# Recognizing a charged strand surface: a minibinder for a DUF5666 protein

The target, a DUF5666 domain-containing protein from a Deltaproteobacteria bacterium, presents strands and loops where lysine, arginine and glutamate lie among valines and threonines. Water already solvates the charged and polar groups well, so a binder must repay the cost of displacing it. The effects described here, structures and outcomes alike, are unverified predictions, computed rather than measured.

Target sequence: MNLKRTIGTALLALTLVPAYVAAAEDMELKATVVSKGEKEIKVKTKDDEKTILVGSKTKGLENAKEGSKVTIKYTEKEGQLRATEINPR

Starting binder, 65 residues: NKKELVNQALTKIEQTALAVGAGPEAVEEAKKTLIKIANDDNDDDDEVAIEVGYIIALKVIFKNA

The predicted pose of the binder on its target:
Amino acid sequence: MNLKRTIGTALLALTLVPAYVAAAEDMELKATVVSKGEKEIKVKTKDDEKTILVGSKTKGLENAKEGSKVTIKYTEKEGQLRATEINPR
Amino acid sequence: NKKELVNQALTKIEQTALAVGAGPEAVEEAKKTLIKIANDDNDDDDEVAIEVGYIIALKVIFKNA
Repeated sequence: MNLKRTIGTALLALTLVPAYVAAAEDMELKATVVSKGEKEIKVKTKDDEKTILVGSKTKGLENAKEGSKVTIKYTEKEGQLRATEINPR
Repeated sequence: NKKELVNQALTKIEQTALAVGAGPEAVEEAKKTLIKIANDDNDDDDEVAIEVGYIIALKVIFKNA
């Protein structure tokens, strides 16, 4: 079954240990570049094909060439994936 | 296995080129493109690389049809 949402909301008042970590929200994926547009790239992963937005803030955008194997760091906002860094792998 | 998948893709490239009338230079360029993309792989993502290489190779065929 395709369950995208697991229901479970746990709101915990807390504790004490201040174990907060300022974790970067960037996610990372491995992909091969299928095509490159002006403001986005299409990439193929092991599971699916994704369209990822790119722009002047994207580090390593020159590495996103058709057929290139890359590791992409990205964030998600409003259902849109945005590349922050593209590195050759 | 990788060799079999690459051979299947090469055969489909040739069949497509015949169907659309692409010439032998386009076929050779498309085959080289597939092999280049598929062979530059040191991990277990062979199927993804072959699939992407095949897609790009078809673009070469249709550009020259």

The binder's third helix supplies most starting contacts. Its Val48 lies against target Lys44, Thr45 and Lys46, its Val52 against target Thr32, Val34 and Lys44, and its Ile56 against target Glu66. Each round tests substitutions in the baseline, the best design so far.

## Round 1: Asp45Pro + Ile56Met

The Asp45Pro + Ile56Met variant is predicted to bind less avidly than the baseline. Binder Asp45, in the loop before helix 3, forms a salt bridge with target Arg89, which proline cannot do. Methionine replaces the branched side chain against target Glu66 with a more flexible one. The variant has no reliable pose, leaving its contacts unknown, and is discarded.

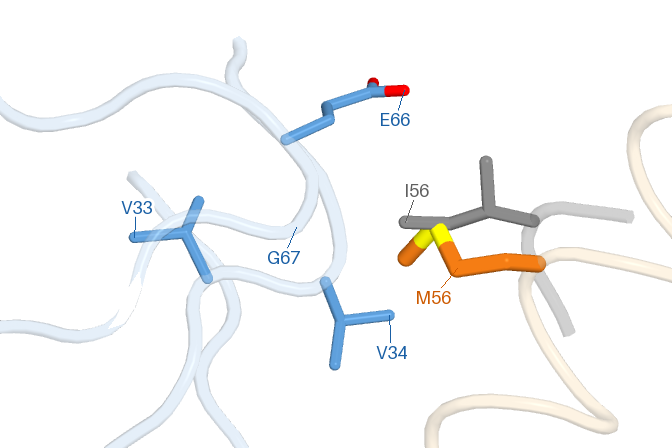
Ile56Met near target Val33, Val34, Glu66 and Gly67, with the old side chain gray, the new one orange and target residues blue. Throughout, dashed lines are the polar contacts of just the one model drawn; the description keeps to bonds found in a majority of the models.

## Round 2: Asp40Asn + Ala49Gln

With Asp40Asn + Ala49Gln, the predicted association improves greatly. Ala49, on binder helix 3, only grazes target Lys69. Glutamine reaches further, lying against that lysine and target Thr32 and hydrogen-bonding to the threonine. Loop position 40 loses a backbone hydrogen bond to target Lys69 and now just brushes it and Gly67. Glutamine is the likelier source of the gain, though it is not tested alone. Both substitutions enter the baseline.

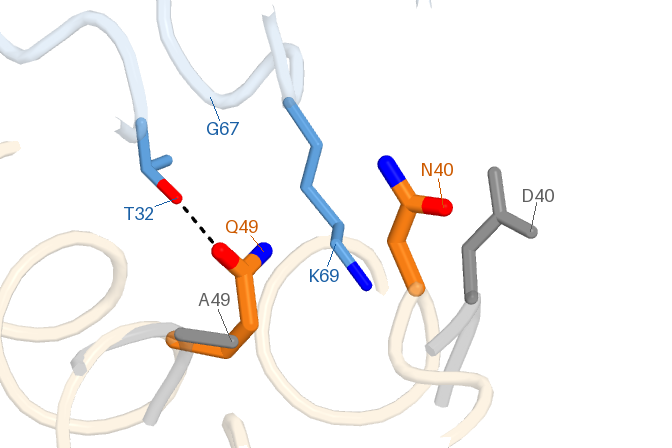
Ala49Gln and Asp40Asn beside target Thr32, Gly67 and Lys69.

## Round 3: Asp45Gly + Lys59Leu

Introduced into this binder, Asp45Gly + Lys59Leu is a major setback for predicted binding. In the baseline, Asp45 now bridges target Lys69 as well as Arg89, while Lys59 on helix 3 pairs with target Glu66. Neither replacement is charged, so the loss of ion pairs is a plausible cause, although no dependable pose emerges. The baseline stands.

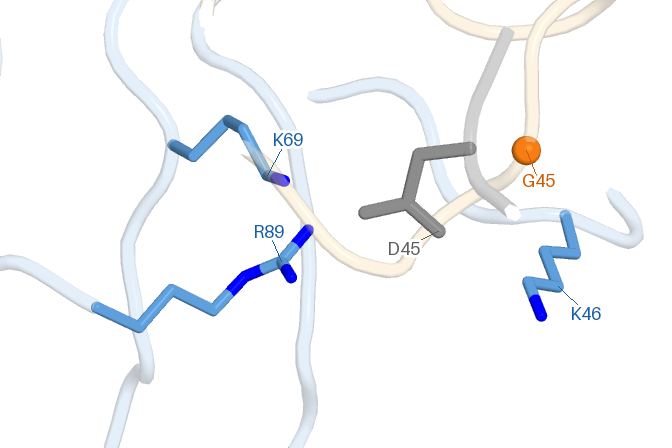
Asp45Gly, laid onto the earlier pose, with target Lys46, Lys69 and Arg89.

## Round 4: Ile37Val + Glu51Gln

Computed affinity following Ile37Val + Glu51Gln turns out lower. On binder helix 2, valine still meets target Gly67. On helix 3, Glu51 gives up its packing and salt bridge with target Lys44 for a neutral hydrogen bond, which probably offers lysine less. Neither substitution is kept.

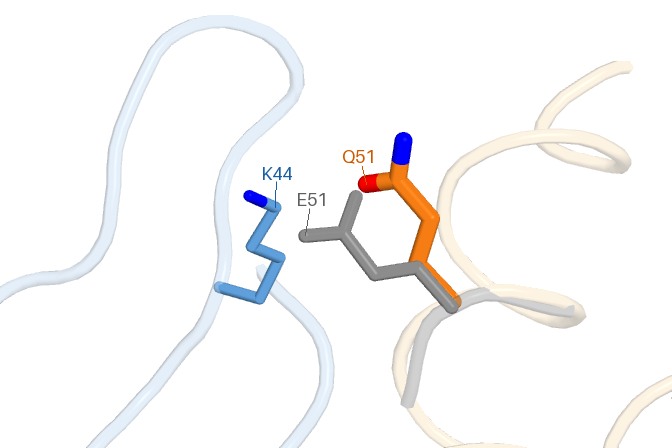
Glu51Gln beside target Lys44.

## Round 5: Asp45Glu + Ile56Ser

One would expect the Asp45Glu + Ile56Ser variant to bind far more weakly than the baseline. Glutamate keeps the salt bridge to target Arg89 but loses target Lys69, suggesting that length matters as well as charge. Ser56 touches and hydrogen-bonds to target Glu66, and binder Asn40 gains a hydrogen bond to the target's Gly67 backbone. These additions apparently fail to compensate, and the variant is dropped.

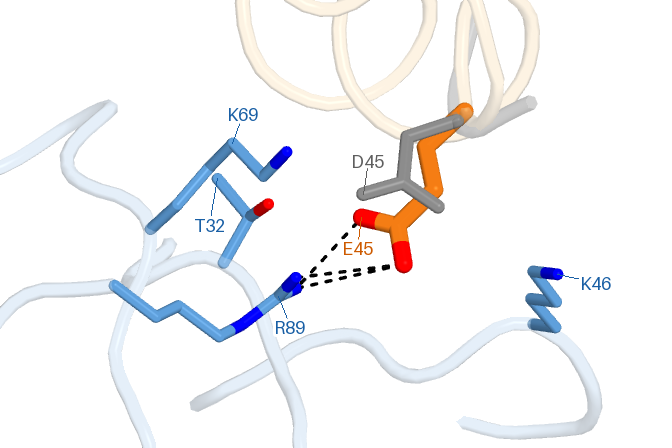
Asp45Glu among target Thr32, Lys46, Lys69 and Arg89.

## Round 6: Gln49Met + Lys59Arg

The predicted effect of Gln49Met + Lys59Arg is a much looser hold. Methionine still lies against target Thr32 and Lys69, but the hydrogen bond to the threonine disappears. Arg59 retains the salt bridge to target Glu66 and adds a hydrogen bond to the target's Val34 backbone. The missing glutamine amide is thus the more evident suspect. The baseline remains.

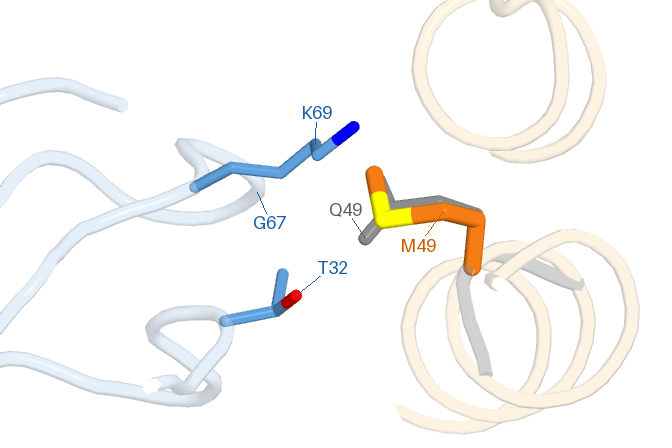
Gln49Met near target Thr32, Gly67 and Lys69, with the old binder laid onto the new pose.

## Round 7: Asp44Ser + Glu51Thr + Ile56Val

The Asp44Ser + Glu51Thr + Ile56Val variant is expected to bind less avidly than the baseline. Binder loop residue Asp44 pairs with target Lys46, whereas serine makes no lasting contact. Thr51, short and neutral, scarcely reaches target Lys44, while Val56 still rests on target Glu66. Leaving these lysines without their acidic partners probably explains the decline. None of the substitutions is retained.

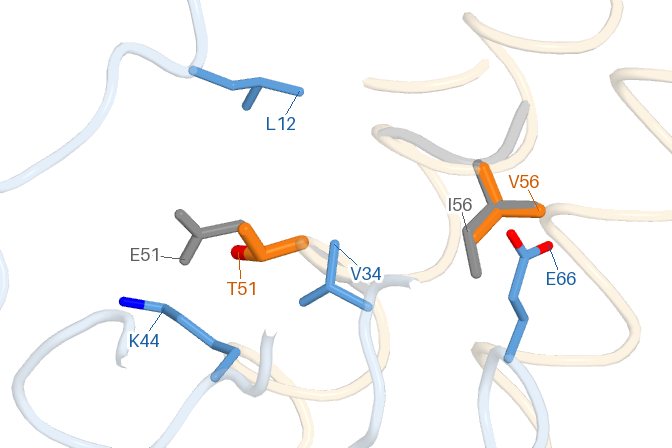
Ile56Val and Glu51Thr with target Leu12, Val34, Lys44 and Glu66, the old binder laid onto the new pose.

## Round 8: Lys3Glu + Asp46Ala

With Lys3Glu + Asp46Ala, the modelled association improves. Neither binder position, on helices 1 and 3 respectively, touches the target steadily before or after, so contacts do not explain the gain. Alanine's preference for helices may contribute. Both substitutions join the baseline.

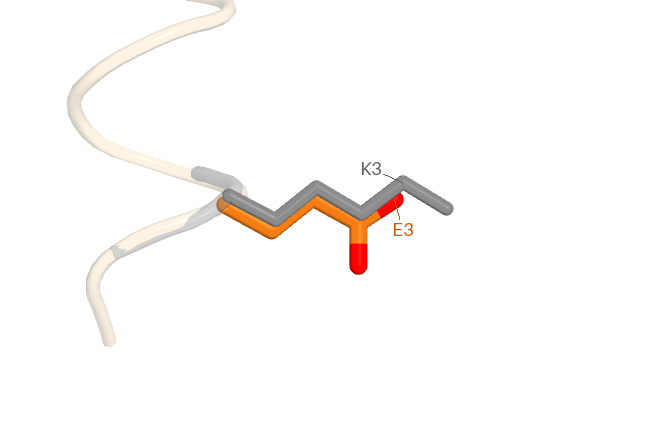
Lys3Glu, with no target residue close enough to be drawn.

## Round 9: Asn40Gln + Ile56Gly

Asn40Gln + Ile56Gly is a severe setback for predicted binding. Binder Asn40 only skims target Gly67 and Lys69, and glutamine lengthens it. Glycine removes the side chain that covers target Glu66 and may destabilize helix 3. The variant's placement is too uncertain to test either idea, and it is set aside.

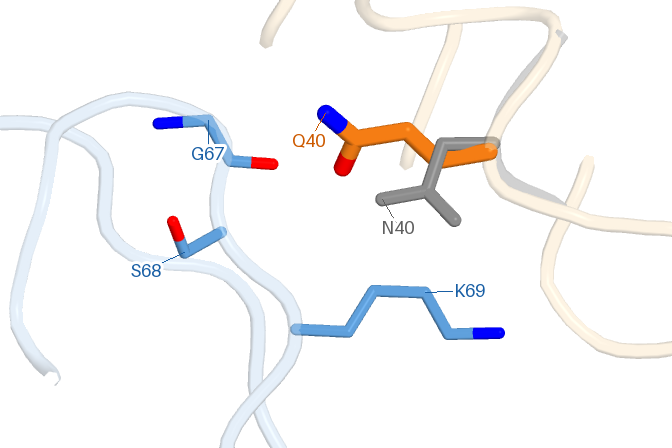
Asn40Gln near target Gly67, Ser68 and Lys69.

## Round 10: Val48Leu + Gln49Leu + Ile56Asn

Predicted affinity following Val48Leu + Gln49Leu + Ile56Asn is far lower. The substitutions enlarge the binder residue against target Lys44 and Lys46, remove the amide that bonds to target Thr32, and put a polar group where isoleucine meets target Glu66. With no trustworthy pose, their contributions cannot be separated. The baseline is unchanged.

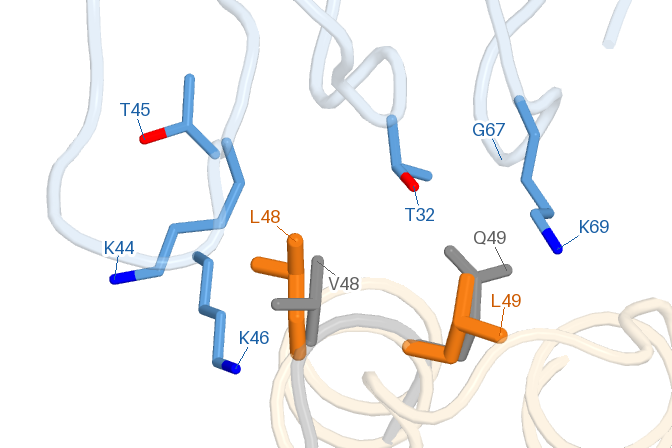
Val48Leu and Gln49Leu, laid onto the earlier pose, with target Thr32, Lys44, Thr45, Lys46, Gly67 and Lys69.

## Round 11: Asn42Asp + Gln49Glu

One would expect the Asn42Asp + Gln49Glu variant to bind much more weakly. Glu49 forms a salt bridge with target Lys69 but abandons target Thr32, and binder Asp45 loses its own bridge to that lysine. The acids may be competing for one partner. Loop position 42 also loses its faint contact with target Lys69. The pair is rejected.

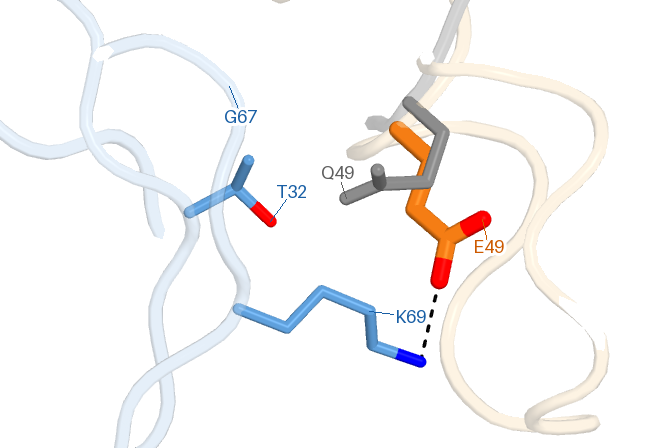
Gln49Glu beside target Thr32, Gly67 and Lys69.

## Round 12: Asp45Ile + Glu51Asp

Asp45Ile + Glu51Asp is predicted to loosen the binder's hold sharply. Isoleucine cannot reproduce the salt bridges to target Lys69 and Arg89, and Asp51 has less reach toward target Lys44 than glutamate. Both could hurt, but the model settles on no credible arrangement. The baseline stays.

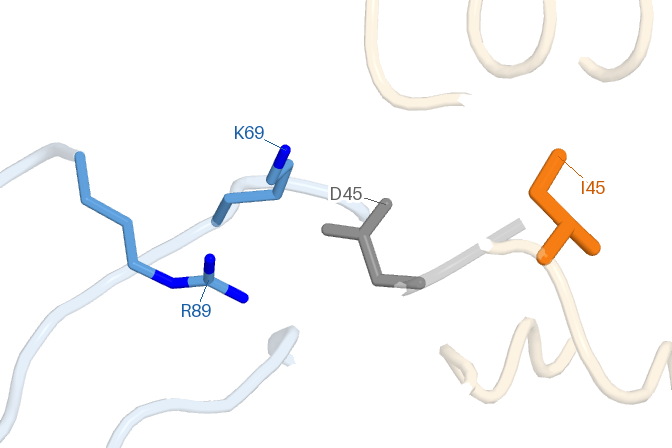
Asp45Ile, laid onto the earlier pose, with target Lys69 and Arg89.

## Round 13: Ile37Met + Val48Ile

The Ile37Met + Val48Ile variant is predicted to bind less avidly than the baseline. Met37 still meets target Gly67, Ile48 adds target Thr45 to its contacts with Lys44 and Lys46, and binder Asp45 gains packing against target Lys69. These contacts do not account for the decline, and the pair is not kept.

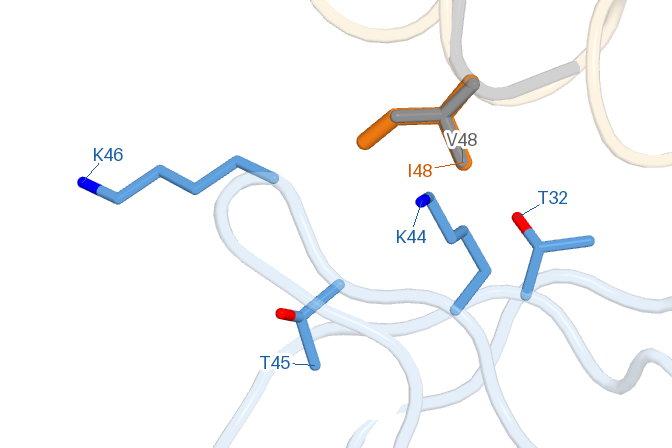
Val48Ile among target Thr32, Lys44, Thr45 and Lys46.

## Round 14: Val48Leu + Ile56Leu

With Val48Leu + Ile56Leu, the modelled association deteriorates. Leu48 keeps target Lys44 but exchanges target Lys46 for Thr32 and Thr45, and Leu56 remains against target Glu66. Both positions stay hydrophobic, so side-chain shape may be what matters. The baseline is retained.

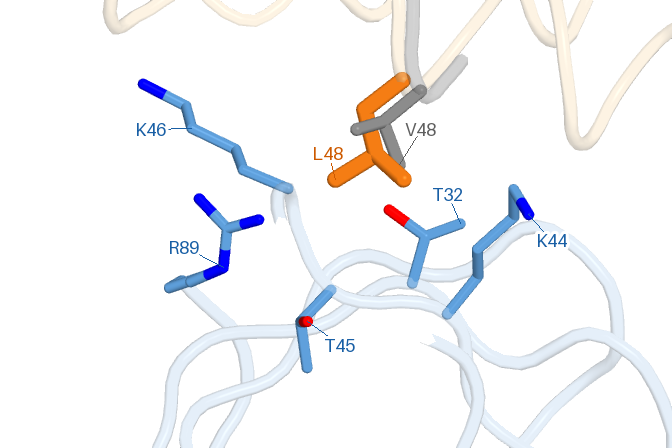
Val48Leu with target Thr32, Lys44, Thr45, Lys46 and Arg89.

## Round 15: Leu5Lys + Asp41Ala + Asn42Asp

Leu5Lys + Asp41Ala + Asn42Asp is an improvement for predicted binding. Position 5, on binder helix 1, makes no steady target contact, and loop positions 41 and 42 only graze target Lys69 before and after. Binder Asp45 gains packing against that lysine, so the benefit may come indirectly through the loop. Asn42Asp is evidently tolerable here, which points to Gln49Glu as the liability in round 11. All three substitutions enter the baseline.

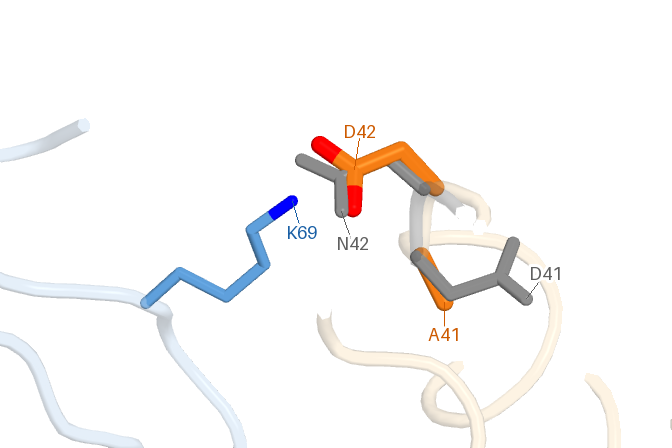
Asn42Asp and Asp41Ala near target Lys69.

## Round 16: Ile37His + Val48Glu

Computed affinity following Ile37His + Val48Glu turns out much lower. His37 trades packing on target Gly67 for a hydrogen bond to its backbone. Glu48 hydrogen-bonds to target Thr32 and forms a salt bridge with target Arg89. Elsewhere, binder Asn40 gains a backbone hydrogen bond to target Lys69, and binder Glu51 gains packing on target Lys44.

However, binder Asp44 loses its backbone hydrogen bond to target Lys46, Asp45 its packing on target Lys69, and Gln49 its packing on target Thr32. The new polar contacts may not repay this disruption and the cost of desolvation. The variant is discarded.

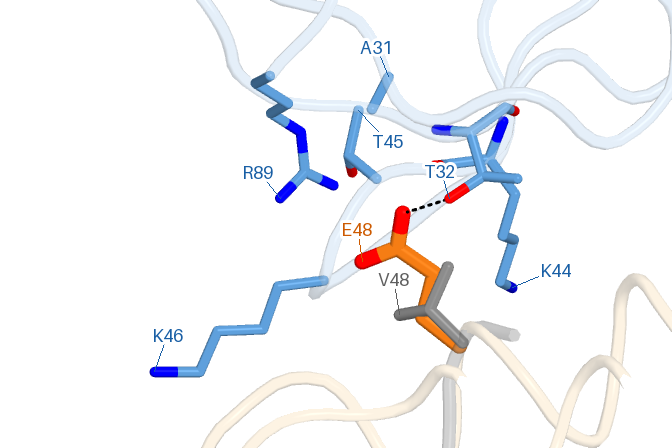
Val48Glu among target Ala31, Thr32, Lys44, Thr45, Lys46 and Arg89.

## The resulting design

The best design is the round 15 baseline, carrying Lys3Glu + Leu5Lys + Asp40Asn + Asp41Ala + Asn42Asp + Asp46Ala + Ala49Gln. It is predicted to bind far better than the starting binder, through a confidently modelled interface.

Final sequence: NKEEKVNQALTKIEQTALAVGAGPEAVEEAKKTLIKIANNADDDDAEVQIEVGYIIALKVIFKNA

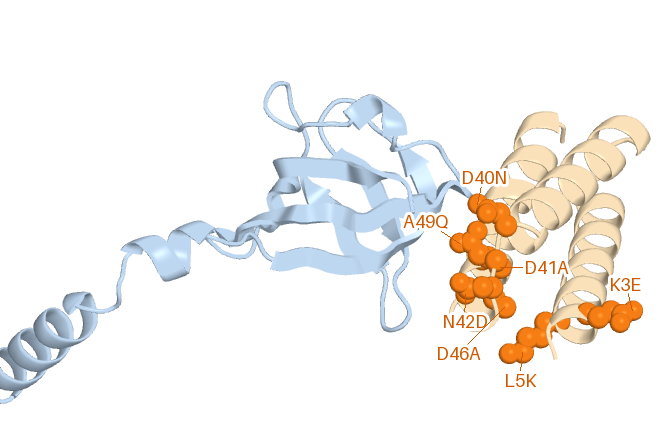
The whole final complex, with the target pale blue, the binder pale orange and side chains that differ from the start as orange spheres.

## What this target asks of a binder

Because every round combines substitutions, preferences at single positions are inferences. The predictions favor branched hydrophobic side chains on the binder: Val48 against target Lys44 and Lys46, Val52 (never varied) against target Thr32, Val34 and Lys44, Ile56 against target Glu66, and Ile37 against target Gly67. At binder position 49 they favor glutamine, a neutral amide that bonds to target Thr32 while lying along Lys69.

Around these, they favor complementary charges of suitable length: binder Asp45 for target Lys69 and Arg89, Glu51 for target Lys44, and Lys59 for target Glu66, with binder Asp44 making a backbone hydrogen bond to target Lys46.

The predictions argue against neutralizing or resizing those charged side chains, enlarging Val48, making the hydrophobic positions polar, or placing an acid at position 49. Extra contacts alone do not ensure better predicted binding, and the binder's periphery appears to offer more room for change than its established interface.